Mutating a minibinder against a phage P1-related protein

The target is a bacterial phage P1-related protein, or possibly one domain of it.

Target sequence: MSHPEWLPELFPVNPWRHDTYEALYHLFERDFKASQPVYEGQTVWFFPETEDGKEKIFWHLTSRGDKEAGDRLPDFRRSERLPWTRPMLDHPEKPEVLAWDHEEGDGTVKTYVWLENYDFVVIMKKYPDGRRRLITSFWVEYGNTKRKLRKKYDRRI

Starting design, a 65-residue minibinder: QRSRRRSARRFSRALRRLREFMRRNGRKLSPRSRRLLALLAEQIQESPRDFSEQQVASLIAYIAQ

The site on the target combines a strand region around R64, D71, L73 and P74 with neighbouring F76 and R77 and loops carrying N14 to H18, E141 and Y142. The binder meets it with helix 3, helix 4 and the loop between them. All structures and outcomes here are computed predictions, and none comes from an assay. Each candidate carries mutations in the binder and is compared with the template, the best design so far.

1. The candidate carries E42R and Q55D. In helix 3, E42 has no lasting target contact; in helix 4, Q55 rests against target F76. The double change is predicted to help binding, and it becomes the template. R42 forms a salt bridge with target D66, while D55 keeps the F76 contact, hydrogen-bonds to target N14 and pairs with target R77. Both mutations supply complementary charge, so either or both may explain the gain.

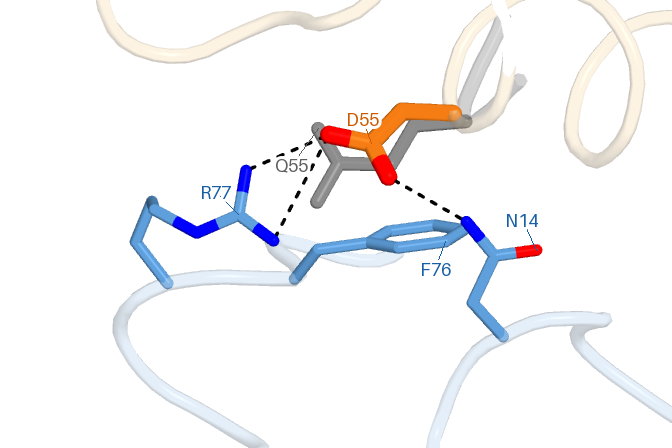
Q55D is shown with target N14, F76 and R77, the old side chain in gray, the new one in orange and target residues in blue. Throughout, dashed lines are the polar contacts of just the one model drawn; only those that persist from model to model count as bonds in the text.

2. Q54S and L59Y both alter helix 4, where Q54 only grazes target N14 and L59 lies against target P74 and F76. If they are made, predicted binding is better, and both enter the template. S54 hydrogen-bonds to N14. Y59 preserves the nonpolar contacts and adds a hydrogen bond to the P74 backbone. Tyrosine plausibly suits a greasy patch beside an exposed backbone group, though serine may share the credit.

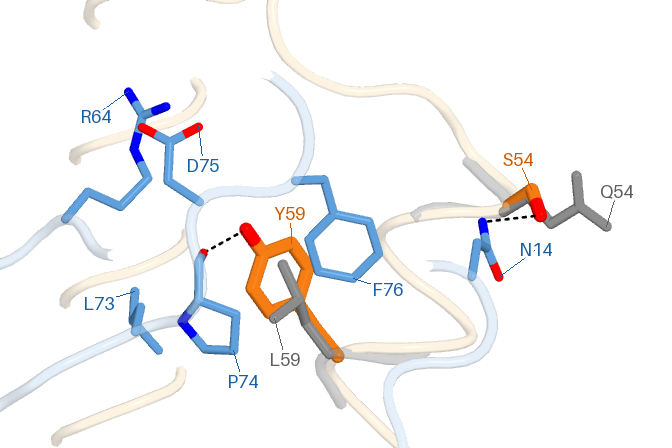
L59Y and Q54S are shown with target N14, P74 and F76.

3. L39A and D55S shorten two side chains. L39, in helix 3, covers target G65, D71 and L73, and D55 engages target N14, F76 and R77. The prediction: a much worse binder, so the template stays. A39 touches only target E68, and S55 has no stable partner. Nonpolar coverage and a salt bridge disappear together, and either loss could matter.

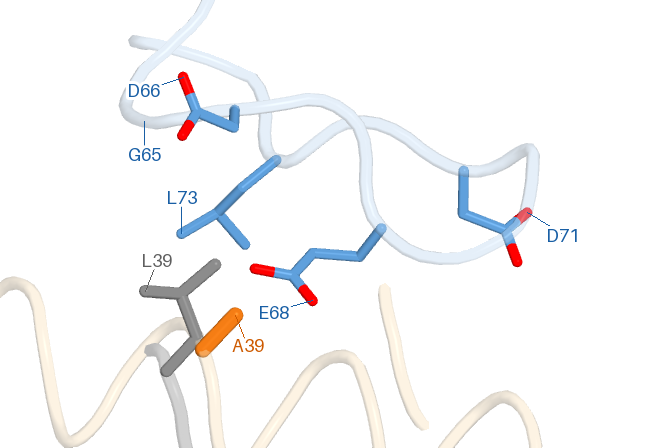
L39A is shown with target G65, E68, D71 and L73.

4. The mutations are D50S and V56A. Loop residue D50 pairs with target R64, touches target W139 and makes a backbone hydrogen bond to target R77; V56, in helix 4, has no regular partner. Here the mutations keep predicted binding about steady, and the template is retained. A56 is also unengaged. S50 keeps the backbone bond and hydrogen-bonds to target E141, perhaps offsetting the lost salt bridge.

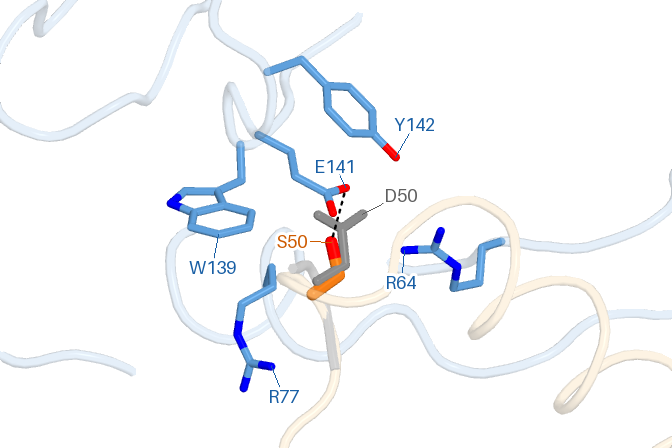
D50S is shown with target R64, R77, W139 and E141.

5. L36F and Y62E alter both helices. L36, in helix 3, contacts target D71 and L73, while Y62, in helix 4, spreads across target W16, R17, H18 and P74. The change is predicted to hurt binding severely. No reliable bound arrangement emerges, so new contacts cannot be assigned. Phenylalanine may crowd its site, or glutamate may poorly replace a broad aromatic face.

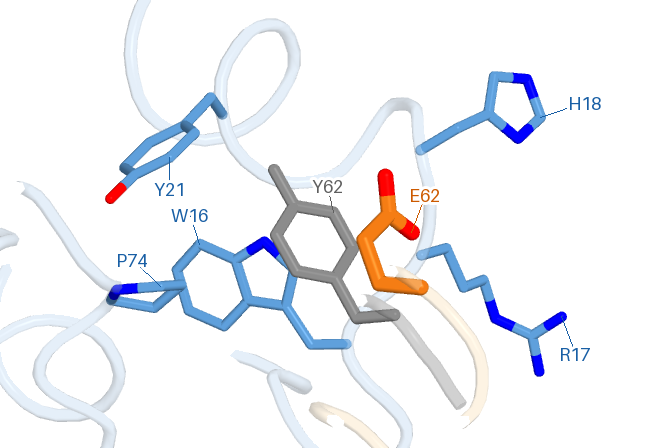
Y62E is shown with target W16, R17, H18 and P74.

6. D55E lengthens the acid that engages target N14, F76 and R77, and Y59F removes the hydroxyl from the ring beside target P74 and F76. With these mutations, binding is expected to be far poorer. E55 retains the salt bridge and F59 the nonpolar contacts, but the hydrogen bonds to N14 and the P74 backbone are lost. Precise polar geometry therefore seems important at one or both positions.

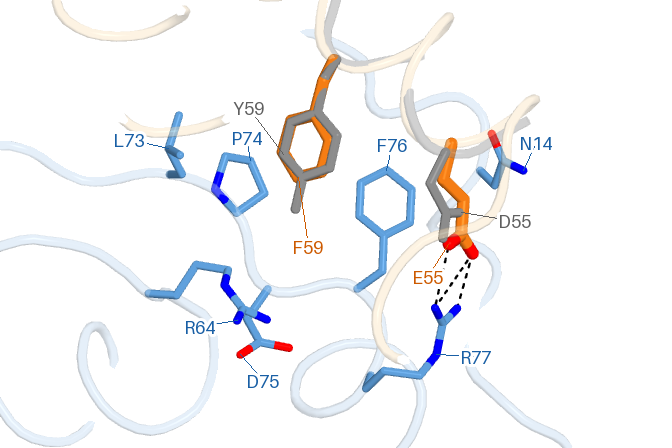
Y59F and D55E are shown with target N14, P74, F76 and R77.

7. This candidate combines R49V and S58T. Loop residue R49 lies along target E141 and Y142, with a backbone hydrogen bond to the latter. S58, in helix 4, bonds to the target's W16 backbone and touches target F76. The computed result: a worse binder. V49 keeps both neighbours but loses its bond. T58 bonds to target N14 instead of W16, and binder D55 loses its own N14 bond, suggesting that even an added methyl can disturb this network.

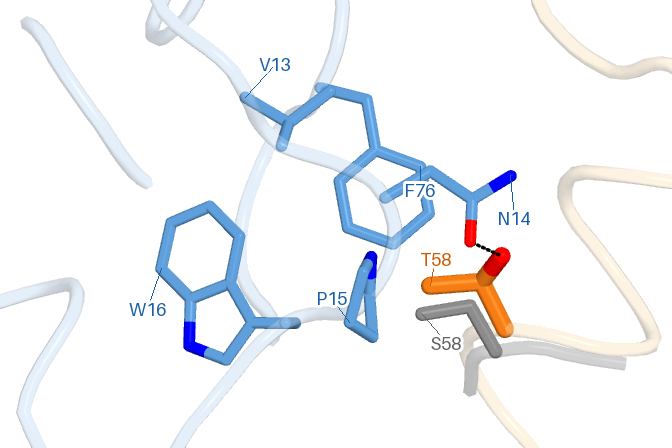
S58T is shown with target N14, W16 and F76.

8. R35A and F51A trim two large residues. R35, in helix 3, forms a salt bridge with target D71, and loop residue F51 leans on target R64. Here the mutations sharply lower predicted binding. A35 merely brushes target A69, A51 has no persistent contact, and the binder's loop loses backbone bonds to target Y142. Alanine probably lacks the reach for either role, although the two effects cannot be separated.

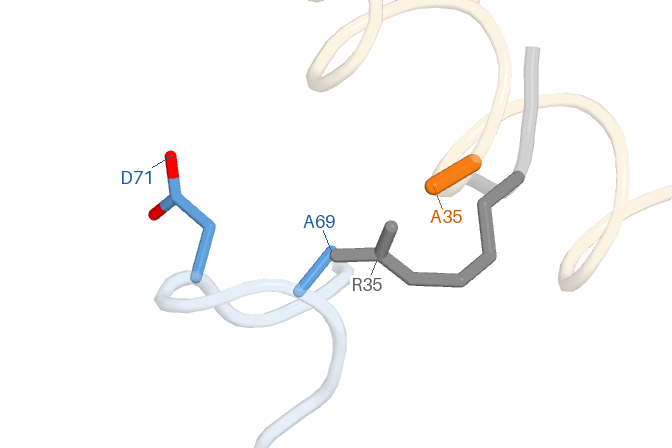
R35A is shown with target A69 and D71.

9. R49S and S58H replace the arginine beside target E141 and Y142 and the serine bonded to the target's W16 backbone. This change is predicted to hurt binding greatly. S49 touches only Y142. H58 hydrogen-bonds to target N14 and the target's V13 backbone, but gives up W16. As with threonine, the new bonds apparently do not make up for what the pair removes.

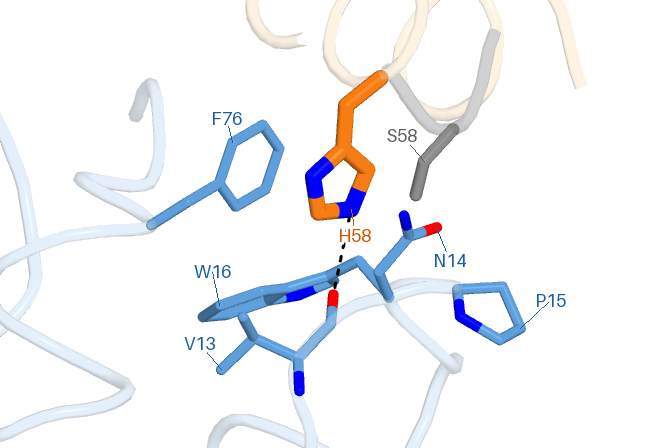
S58H is shown with target V13, N14, W16 and F76.

10. S54D and D55R alter the two residues that hydrogen-bond to target N14, with D55 also paired to target R77. If both are made, modelled binding is much poorer. D54 finds no lasting partner. R55 still touches target F76 but puts positive charge near R77, so repulsion probably compounds the lost bonds.

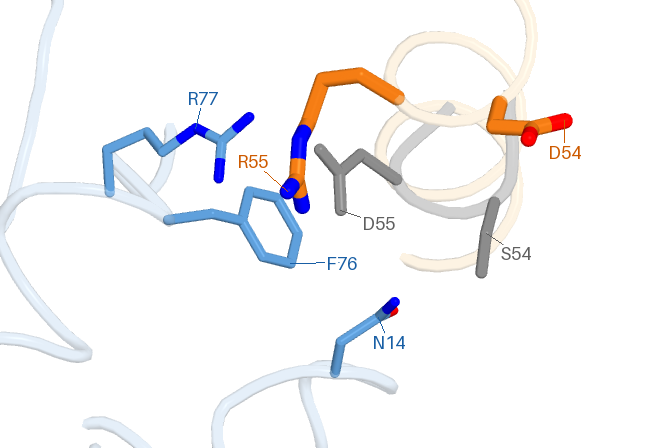
D55R and S54D are shown with target N14, F76 and R77.

11. L36Y replaces the leucine against target D71 and L73, and F51P the ring against target R64. The forecast: a far worse binder. The model cannot place it on the target with confidence. Tyrosine, like phenylalanine, may be too bulky at position 36, but proline could also distort the binder's loop.

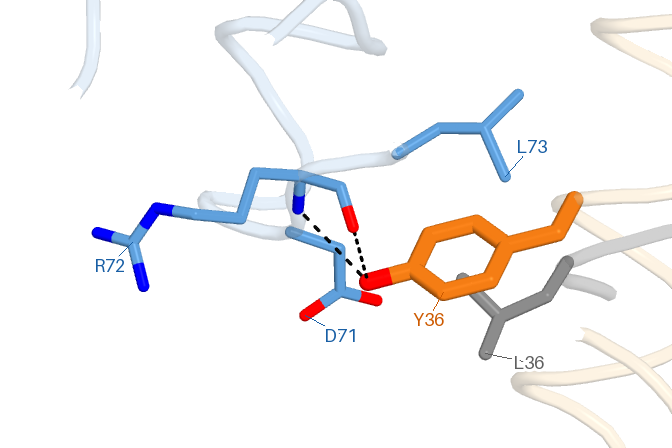
L36Y is shown with target D71, R72 and L73.

12. F51D and D55F exchange the ring beside target R64 and the acid paired with target R77. Here the mutations lower computed binding steeply. The binder shifts on the target: D51 only skims target N14, and F55 rests on target V13, N14 and F76. An acid near R64 might look attractive, but no salt bridge forms there, and the one to R77 is lost.

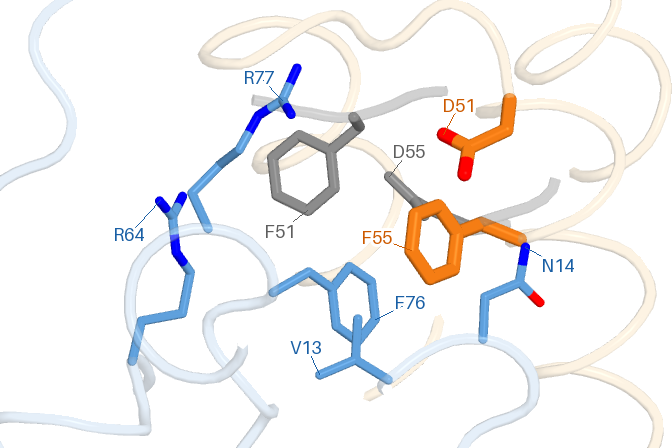
D55F and F51D are shown with target V13, N14, R64, F76 and R77.

13. L39H alters the leucine over target G65, D71 and L73, and D50S the acid paired with target R64. The change is predicted to be roughly neutral for binding, and is not carried forward. H39 still covers G65 and L73, and S50 again bonds to target E141. Histidine seems large enough to do much of leucine's work, which alanine could not.

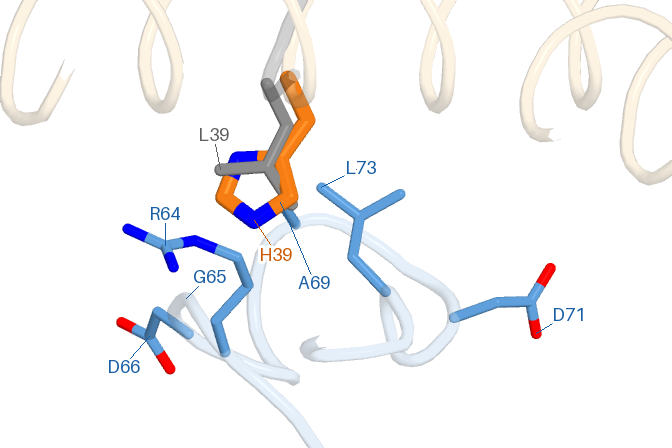
L39H is shown with target G65, D71 and L73.

14. S54H and D55W put rings in place of the serine bonded to target N14 and the aspartate contacting target N14, F76 and R77. If they are introduced, predicted binding is poorer. H54 hardly reaches N14, while W55 lies against F76 and R77. Tryptophan against arginine may offer partial compensation, since the decline is smaller than in the other candidates that replace D55.

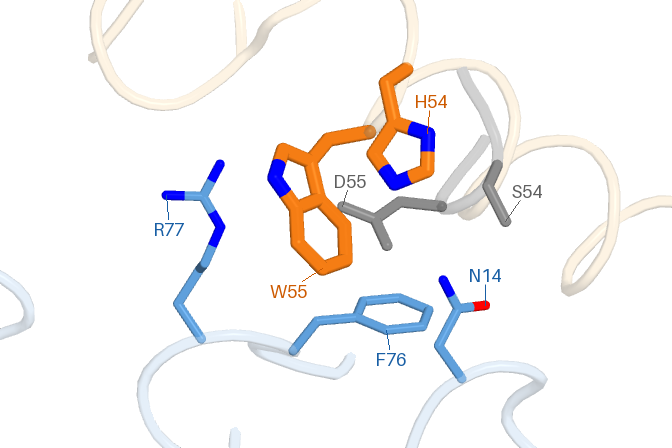
D55W and S54H are shown with target N14, F76 and R77.

15. Y59K and Y62Q replace both tyrosines of helix 4, which together cover target W16, R17, H18, P74 and F76. The expectation: a much worse binder. No dependable docking is found. Flexible polar chains probably cannot reproduce the flat surfaces that flank P74.

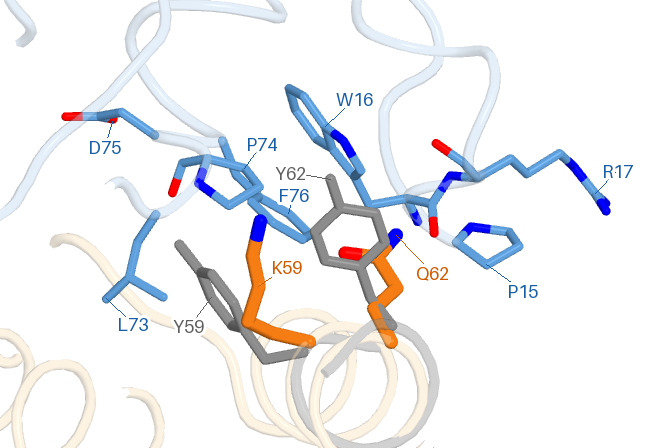
Y59K and Y62Q are laid onto the template's pose, with target W16, R17, P74 and F76.

16. L36F is now paired with Y59E, altering the leucine on target D71 and L73 and the tyrosine on target P74 and F76. Here the mutations greatly lower predicted binding. The complex is too uncertain for contacts to be read. Charge against a nonpolar patch is a plausible cause, but L36F also appears in candidate 5 and may contribute to both results.

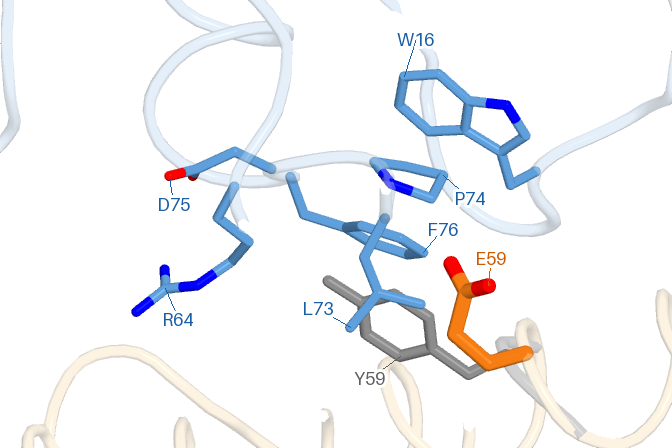
Y59E is laid onto the template's pose, with target L73, P74 and F76.

17. R35Y removes the charge paired with target D71, and Y59R replaces the ring on target P74 and F76. The change is predicted to hurt binding badly, leaving no trustworthy model of the complex. Lysine, glutamate and arginine at position 59 all accompany this result, suggesting a poor site for either charge, though each comes with another mutation.

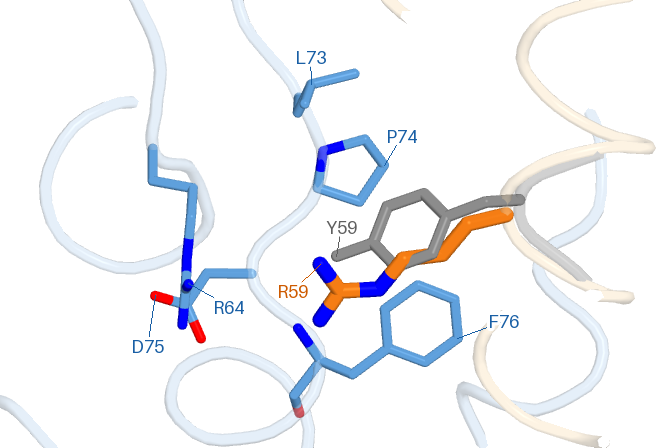
Y59R is shown with target L73, P74 and F76.

18. L36Q and L39P replace two helix 3 leucines that share target D71 and L73. If both are made, binding is expected to be far poorer. Q36 only grazes target G70 to L73, P39 has no firm contact, and binder L40 loses L73 too. The hydrophobic cluster appears to come apart, perhaps aided by proline's tendency to break helices.

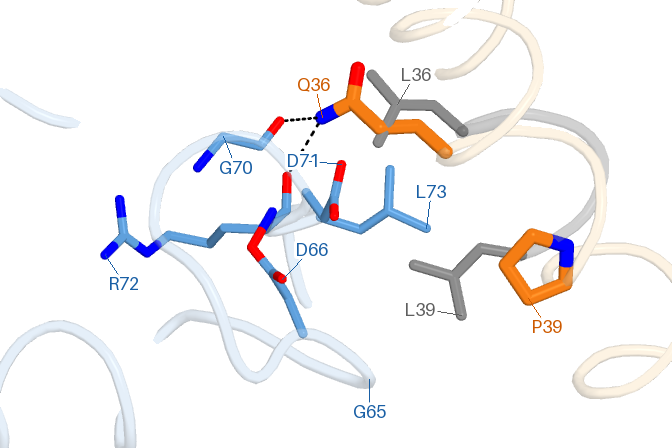
L36Q and L39P are shown with target G65, G70, D71 and L73.

19. D50G removes the side chain touching target R64 and W139, and S58D replaces the serine bonded to the target's W16 backbone. The prediction: a far worse binder. G50 makes only glancing contacts, and D58 bonds to target N14 instead of W16. Because position 50 tolerates serine, the lost salt bridge alone is an unlikely explanation; loop flexibility or the change at 58 may matter more.

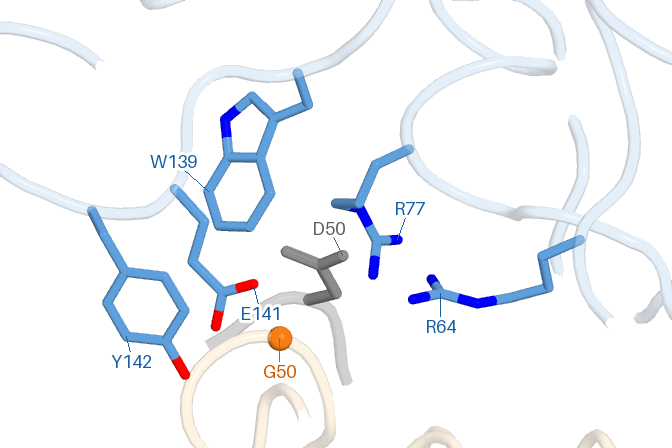
D50G is shown with target R64, R77, W139 and E141.

The best design is candidate 2, which carries E42R, Q54S, Q55D and L59Y. It is predicted to bind better than the starting design, with a confidently modelled interface.

Final sequence: QRSRRRSARRFSRALRRLREFMRRNGRKLSPRSRRLLALLARQIQESPRDFSESDVASYIAYIAQ

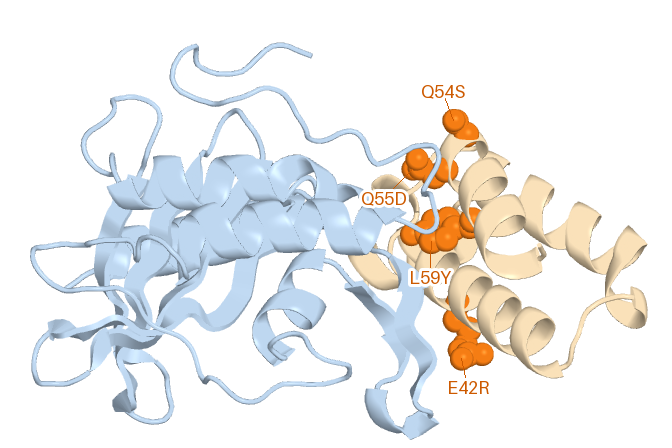
The final complex is shown with the target in pale blue, the binder in pale orange and the mutated side chains as orange spheres.

Since every candidate changes two residues, preferences at single positions remain inferences. On helix 3, the predictions favor leucines at 36, 39 and 40 around target L73, with histidine tolerated at 39, and arginine at 35 opposite target D71. R42 is carried forward, but its salt bridge to target D66 is not among the final design's steady contacts. In the loop, they favor R49 beside target E141 and Y142, F51 against target R64, and aspartate or serine at 50.

On helix 4, the predictions favor short polar residues: serine at 54 for target N14, aspartate at 55 for target N14 and R77, and serine at 58 for the target's W16 backbone. Tyrosines at 59 and 62 cover the surface around target P74, with Y59 also bonding to its backbone. They disfavor aromatic or polar replacements at 36, alanine or proline at 39, positive charge at 55, larger side chains at 54 and 58, and flexible polar or charged residues in place of either tyrosine.